Editing an antibody Fv against a bacterial thioredoxin family protein

The target is a bacterial thioredoxin family protein: MSELSLNTLEELDEVLKQDKGVLLYFSTPQCNVCKVLRPKLMQLFEEHYPEIKRYYIDTTTAVELSAQHSVFTVPTILLFLDGKEFVRKSRNFSPAELISEIRRPWEIMHS

The starting Fv, with VH and VL each numbered sequentially: VH: QVQLQQSGAELVRPGTSVKMSCKAAGYLFTFFNIGWIKQRPGHGLEWIGDIDPRYGETNYNEKFKVKATLTADTSSVTAYMQLSSLTSEDSAIYYCTRENEFELAYWGQGTLVTVSA VL: DIVMTQSPSSLAMSVGQKVTLSCKSSQSLLLEDFELNALAWYQQKPGQSPKMLVYFAEYRDSGVPDRFIGSGSGTDFTLTISSVQAEDLADYFCQQGLQKPFTFGAGTKLELK

A model of the two together, with the target as the first chain:
């Protein structure tokens, strides 16, 4: 599975301009739960929202990017719709509820 | 490498207090809770509680809520546990751990507390 | 609190033998949204702090030898050591991470004959 990463605010700004949906997955190399959940979450989004671009953020190297978005714990996901932060989930979240939560906004954007 | 370095052994009298430290290194200190574990022969491992170092929020095992006070100092990258009103039942090895939400991935070397009359 | 029950309490084995340790929880440890069980195994050698061997019931921690195999789901879990080595002399503990307070089994002491 090919994985895309972001490290800088400039890279994120470019991605947000190009794509209607962007998912950011914040993690660290020392987070075991993050490593197990990452492929499960990415596969779920590929199944339900293949058009949403998905990016991995290592908070230990992408320090400014993480700080500017107030990411202070992992795992954290941010979902951007039309360049605006729509959903923020940290630690204990339900992937199924997340998939359901974004359905209507995503459909409105494509209507 | 994640490292947790605990303060040295303590020999203390009943009725007093003791404060031990757990200095962290090798990871983003504010991203993970620090948990504390008590171990005595015949009593196994007991989870005392944990602290979120960023916000100072704590969770205590009810059994230890009056006994233990957990704090953290982000500037020194150190978590602390204070035990009050010491009795012989508090004689134990105390570990700090870095929690991974569901498991205790990293452990300090332990601090031996001996409460002696 | 979730009660964790380990068996046996102690076990003596020869090098090369297969060992199976049991851990049972008083309620399911399944995180249904992730299909993961919040169960970890720890090894504690004499005079040392515990070391995590397995998390989420079946995932070996980095650097843990392949002979350590975690399995199980729901309320019933096992740790298998496929071919016991001399350095495996230790106490073994299971721990549930589903809810706080985190709780541990009483441990299994592995001794070599």
């Amino acid at each position: 599975m090919s994985e895309l990463s972001l490290n800088t605010l400039e890279e994120l700004d470019e991605v947000l301009k190009q794509d209607k949906g962007v998912l950011l997955y914040f993690s660290t190399p020392q987070c075991n739960v993050c490593k197990v959940l990452r492929p499960k979450l990415m596969q779920l989004f590929e199944e339900h929202y293949p058009e949403i671009k998905r990016y991995y953020i290592d908070t230990t190297t992408a320090v400014e990017l993480s700080a500017q978005h107030s990411v202070f714990t992992v795992p954290t996901i941010l979902l951007f719709l039309d360049g605006k932060e729509f959903v923020r989930k940290s630690r204990n979240f339900s992937p199924a509820e997340l998939i359901s939560e974004i359905r209507r906004p995503w459909e409105i954007m494509h209507s | 490498q994640v490292q947790l370095q605990q303060s040295g052994a303590e020999l203390v009298r009943p009725g007093t207090s003791v404060k031990m430290s757990c200095k962290a290194a090798g990871y983003l200190f504010t991203f993970f809770n620090i948990g504390w574990i008590k171990q005595r022969p015949g009593h196994g491992l007991e989870w005392i509680g944990d602290i979120d170092p960023r916000y100072g929020e704590t969770n205590y095992n009810e059994k230890f809520k009056v006994k233990a006070t957990l704090t953290a100092d982000t500037s020194s990258v150190t978590a602390y546990m204070q035990l009050s009103s010491l009795t012989s039942e508090d004689s134990a090895i105390y570990y700090c751990t870095r929690e991974n939400e569901f498991e205790l991935a990293y452990w300090g070397q332990g601090t031996l507390v001996t409460v002696s009359a | 609190d979730i009660v964790m029950t380990q068996s046996p309490s102690s076990l003596a084995m020869s090098v090369g033998q297969k060992v199976t340790l049991s851990c049972k929880s008083s309620q399911s440890l399944l995180l249904e949204d992730f299909e993961l069980n919040a169960l970890a195994w720890y090894q504690q050698k004499p005079g040392q702090s515990p070391k995590m061997l397995v998390y989420f019931a079946e995932y070996r921690d980095s650097g843990v030898p392949d002979r350590f195999i975690g399995s199980g789901s729901g309320t019933d879990f096992t740790l298998t050591i496929s071919s016991v080595q001399a350095e495996d002399l230790a106490d073994y503990f299971c721990q549930q991470g589903l809810q706080k307070p985190f709780t541990f089994g009483a441990g299994t002491k592995l001794e070599l004959k």

Every structure and binding outcome here is predicted by computation, and none is measured.

The first design makes the edit VL D33->N in CDR-L1, where the aspartate hydrogen-bonds to target S94 and rests against it. Upon this edit, the complex is predicted to form more readily. The asparagine hydrogen-bonds to target N92 and packs against F93 and S94, perhaps because a neutral amide that can donate a hydrogen bond suits this loop better than a carboxylate. VL F34 also reaches target V33, while VH F31 loses a backbone hydrogen bond to target T73 and VH F32 leaves target C31. This design becomes the incumbent.

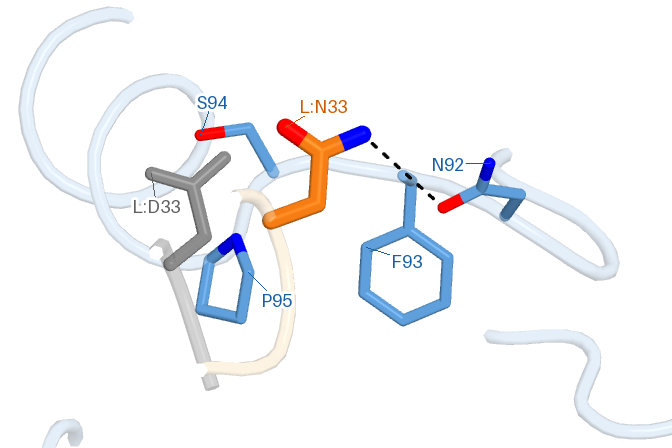
VL D33->N beside target N92, F93, S94 and P95, with the old side chain gray, the new one orange and the target blue. Dashes in these pictures mark polar contacts in a single prediction; the text follows the consensus of the predictions, so the two can differ.

Next is VL Y59->L in CDR-L2, where the tyrosine lies against target V36. By the model's reckoning, this variant is about as good a binder as the incumbent. Leucine only grazes V36, while VH F31 picks up target V71 and VH F32 regains target C31. Those gains may offset the thinner contact. The tyrosine stays.

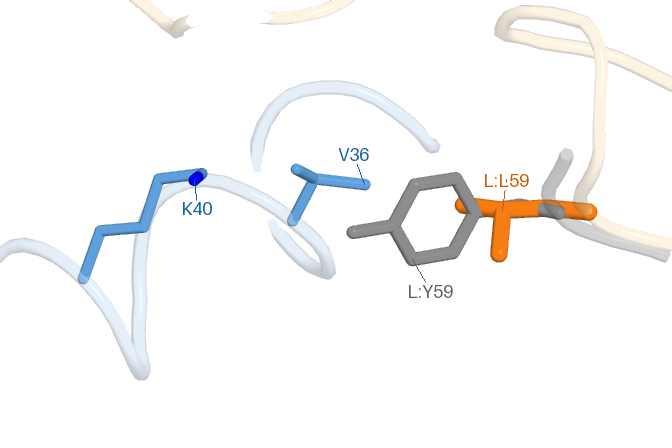
VL Y59->L with target V36 and K40.

VL Y59->F keeps the ring that touches target V36 and removes its hydroxyl. The predicted outcome is no real change in binding. Phenylalanine still sits on V36, and VH F31 again reaches target V71. The hydroxyl seems to add little, and the incumbent is unchanged.

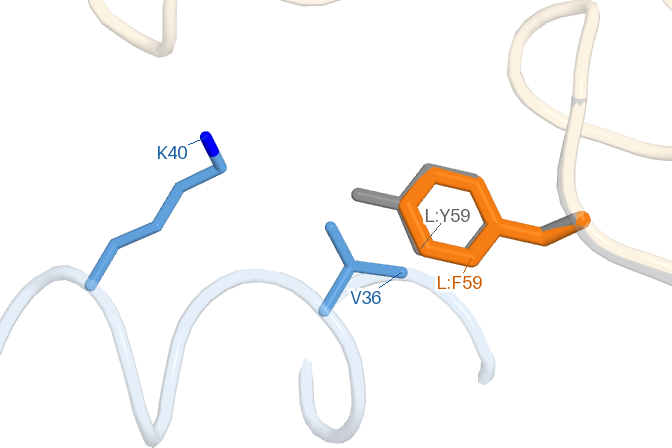
VL Y59->F alongside target V36 and K40.

In CDR-H1, VH F31->R replaces a ring nestled among target T59, F72, T73 and V74. With this edit, the modelled complex forms far less readily. No reliable docked arrangement emerges, so there are no new contacts to read. A flexible, charged side chain is probably a poor substitute for a flat hydrophobic one on this patch. The edit is dropped.

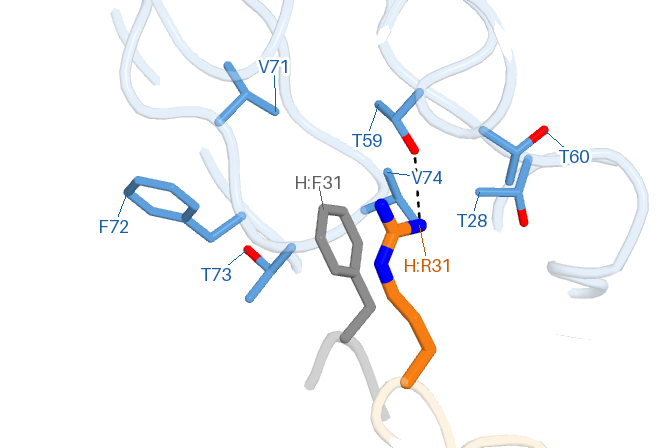
VH F31->R with target T28, T59, T60, V71, F72, T73 and V74.

VL Y55->A trims a framework tyrosine that leans on target N32. The model rates this variant a much weaker binder than the incumbent and cannot place it on the target with confidence. A methyl group cannot fill the ring's space, so the edit may remove both a direct contact and support for nearby binder loops. Y55 is kept.

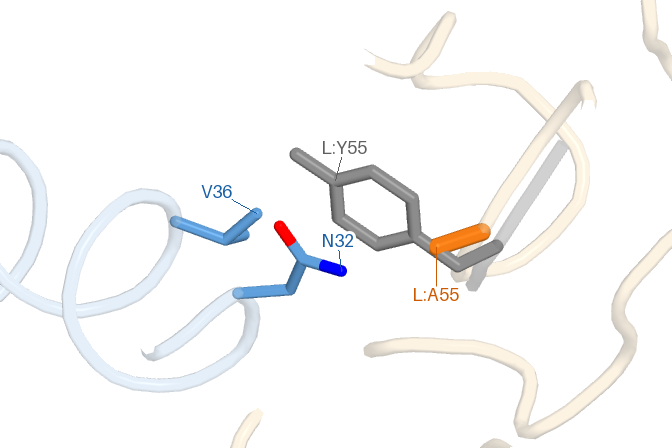
VL Y55->A near target N32 and V36.

VH E103->D shortens a CDR-H3 side chain that hydrogen-bonds to target N32. The computed outcome is essentially unchanged binding. Aspartate makes the same bond, though VH N100 loses its hydrogen bond to the backbone of target Q30. Either length of acid apparently fits, and the glutamate stays.

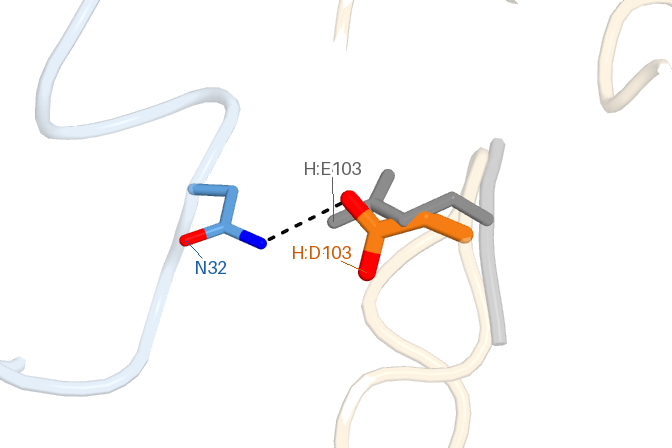
VH E103->D next to target N32.

Back in CDR-L1, VL F34->L replaces a ring touching target V33, L37 and N92. After this edit, the complex is expected to form more readily. Of those partners, leucine keeps only N92. VH F102 also comes off target V33, VL N33 loses its hydrogen bond to target N92, and VH N100 loses its bond to the target Q30 backbone. The contacts don't explain the gain, though a smaller hydrophobic residue may be easier to accommodate. This is the new incumbent, carrying VL N33 and L34.

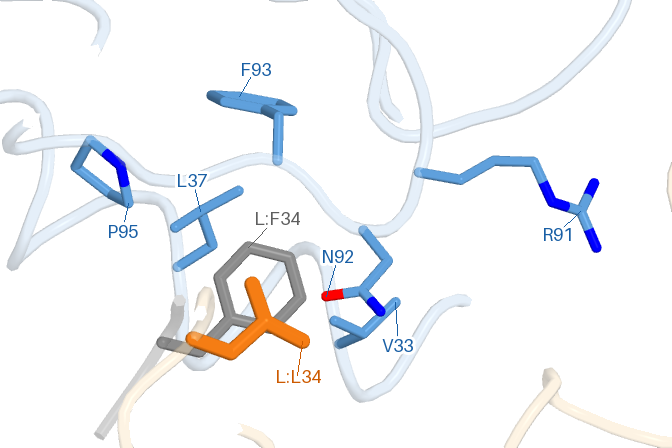
VL F34->L among target V33, L37, R91, N92, F93 and P95.

VH N100->D edits a CDR-H3 residue that now only brushes target Q30 and N32. By the model's estimate, the variant is a stronger binder than the incumbent. Aspartate hydrogen-bonds to the backbone of target N32, and VH F102 settles back onto target V33. A carboxylate is a good acceptor for a backbone NH, so it plausibly anchors the loop near the start of this target helix. The edit joins the two VL edits in the incumbent.

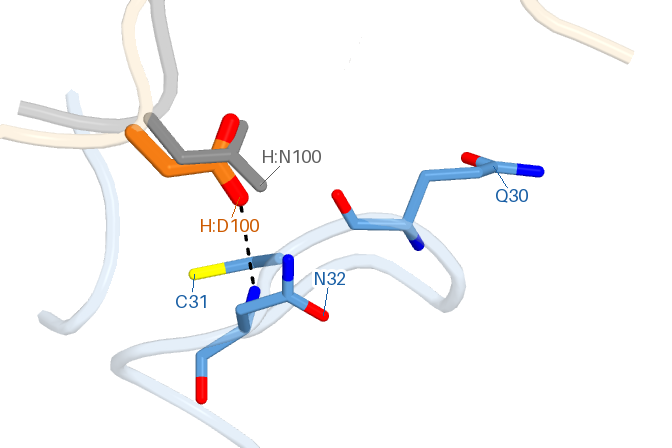
VH N100->D with target Q30, C31 and N32.

VH D52->N neutralizes a CDR-H2 aspartate. It forms a salt bridge with target R91 in the starting design but has no consistent target contact in the incumbent. The prediction is no appreciable change in binding. Asparagine finds no lasting partner either, which suggests the charge is doing little by this stage. The edit is not carried forward.

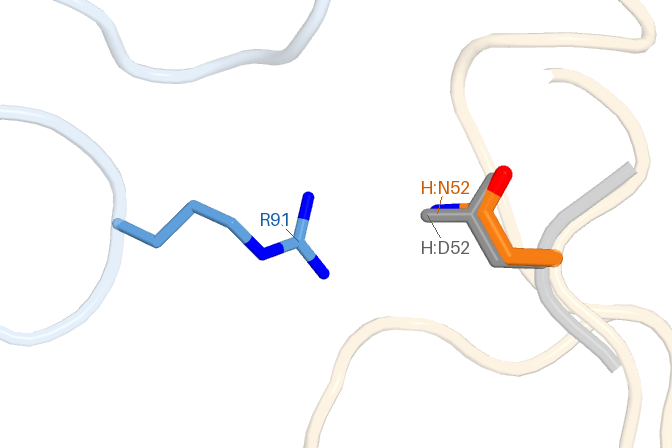
VH D52->N and target R91.

VH E103->T replaces the glutamate that hydrogen-bonds to target N32 with a short, uncharged residue. Upon this edit, the predicted complex forms about as readily. Threonine makes no persistent contact with the target. Taken with the aspartate result, this suggests the bond is dispensable. The incumbent stands.

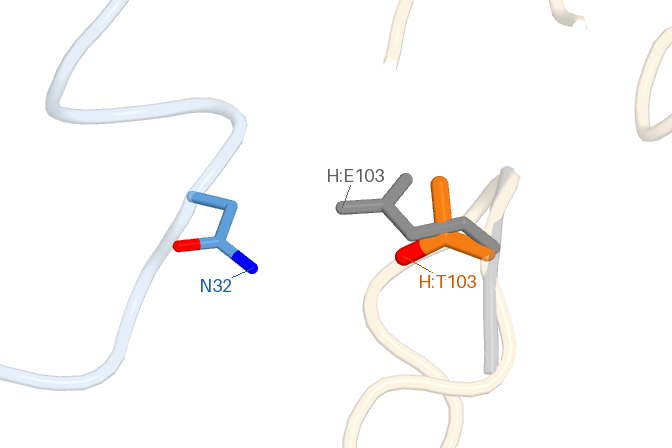
VH E103->T near target N32.

VH F31->S puts a small polar residue in place of the ring on target T59, F72, T73 and V74. The model judges this variant a far weaker binder than the incumbent. Serine hydrogen-bonds to the backbone of target F72, and its own backbone bonds to target R91. However, the ring's packing is gone, VH L28 leaves target T59 and T60, and VH F102 leaves target V33. As with arginine, the likely problem is lost hydrophobic packing, which the new hydrogen bonds do not repay. F31 stays.

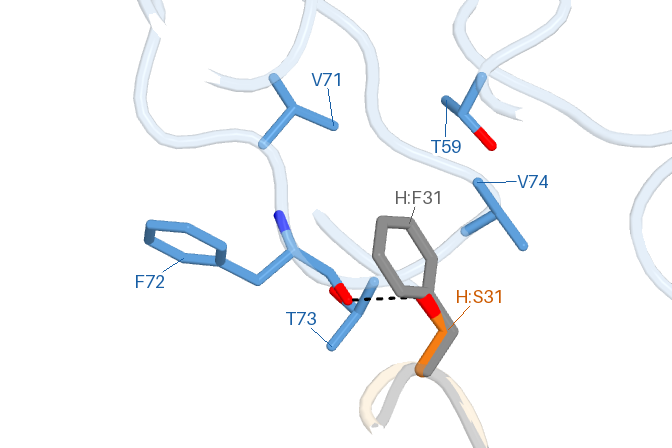
VH F31->S with target T59, V71, F72, T73 and V74.

VL L34->K brings a positive charge to a position that lightly touches target L37, K40, R91, N92 and F93. The predicted outcome is a large loss of binding. In the new pose, lysine just brushes target E97, VL E35 forms a salt bridge with target K40, and VL N33 loses target F93. Repulsion from target K40 and R91, or the cost of shielding a charge from water, may displace the loop. Leucine is retained.

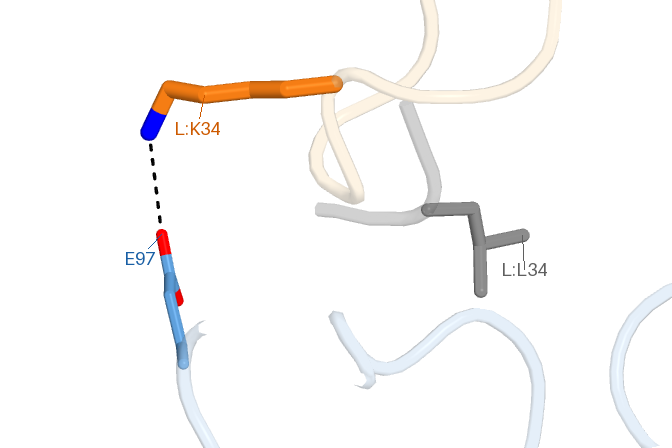
VL L34->K near target E97, with the old binder laid onto the new pose.

VH F32->Y adds a hydroxyl to the CDR-H1 ring that rests on target V74. With this edit, the complex is predicted to form less readily. Tyrosine hydrogen-bonds to target T28 instead of packing on V74, and VH D100 loses its bond to the target N32 backbone. Satisfying the hydroxyl may shift the ring and disturb CDR-H3. The edit is set aside.

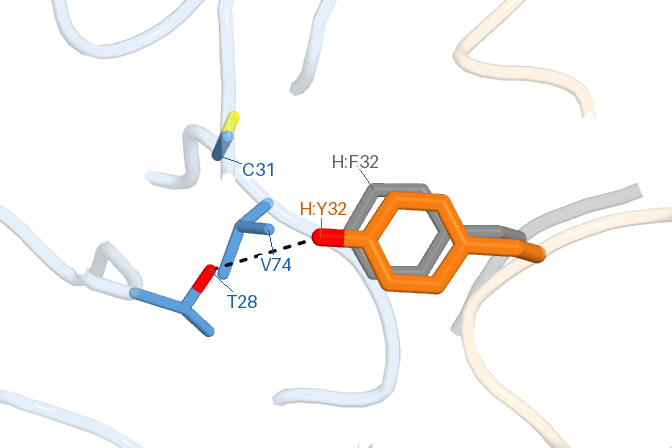
VH F32->Y with target T28, C31 and V74.

VL Y59->L is now made in the current incumbent, whose tyrosine still lies on target V36. By the model's reckoning, the variant is a weaker binder. Leucine packs on V36 too, so the contacts don't account for the drop. The same edit was neutral before VL F34->L and VH N100->D, which suggests its effect depends on the rest of the interface. The tyrosine remains.

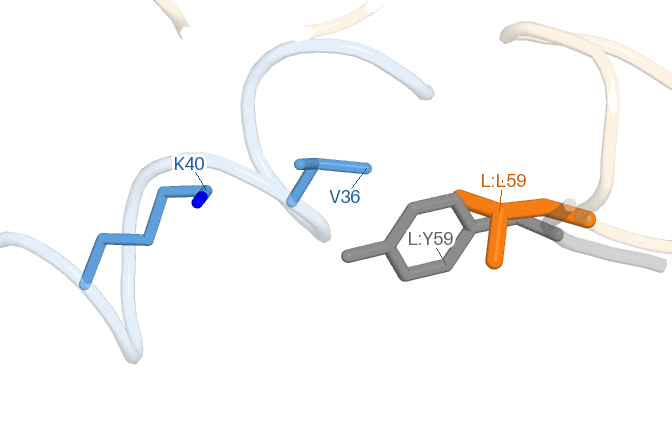
VL Y59->L beside target V36 and K40.

The best design overall combines VL D33->N, VL F34->L and VH N100->D. It is predicted to bind far better than the starting Fv, with moderate confidence in the modelled interface.

Its sequence is: VH: QVQLQQSGAELVRPGTSVKMSCKAAGYLFTFFNIGWIKQRPGHGLEWIGDIDPRYGETNYNEKFKVKATLTADTSSVTAYMQLSSLTSEDSAIYYCTREDEFELAYWGQGTLVTVSA VL: DIVMTQSPSSLAMSVGQKVTLSCKSSQSLLLENLELNALAWYQQKPGQSPKMLVYFAEYRDSGVPDRFIGSGSGTDFTLTISSVQAEDLADYFCQQGLQKPFTFGAGTKLELK

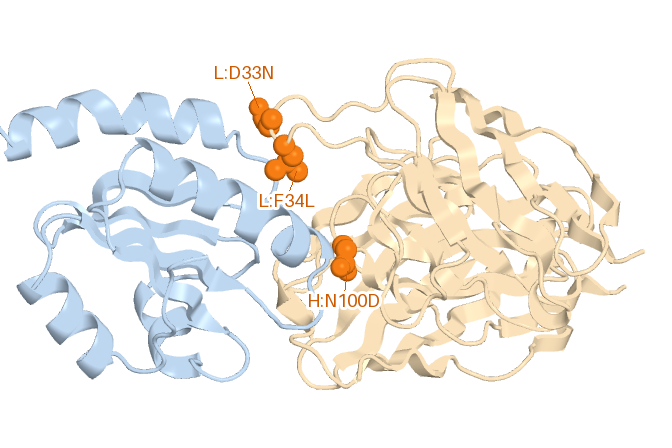
The whole final complex, with the target pale blue, the binder pale orange and side chains that differ from the start as orange spheres.

The predictions favor hydrophobic cover on two parts of this target. The patch formed by target T59, F72, T73 and V74 wants phenylalanine at VH 31 and 32, with VH L28 alongside. The target helix carrying N32, V33 and V36 is met by the rings of VL Y55, VL F56, VL Y59 and VH F102. Among these, VL Y55 appears to need its bulk and VL 59 is safest as an aromatic, while the other two were never varied.

Around those patches, the predictions favor aspartate at VH 100 to engage the target N32 backbone, asparagine at VL 33 against target N92 to S94, and leucine at VL 34. VH 52 and 103 tolerate the substitutions tried. The things to avoid are arginine or serine at VH 31, tyrosine at VH 32, alanine at VL 55 and lysine at VL 34. On this surface, trading hydrophobic packing for a new hydrogen bond tends to lower predicted binding.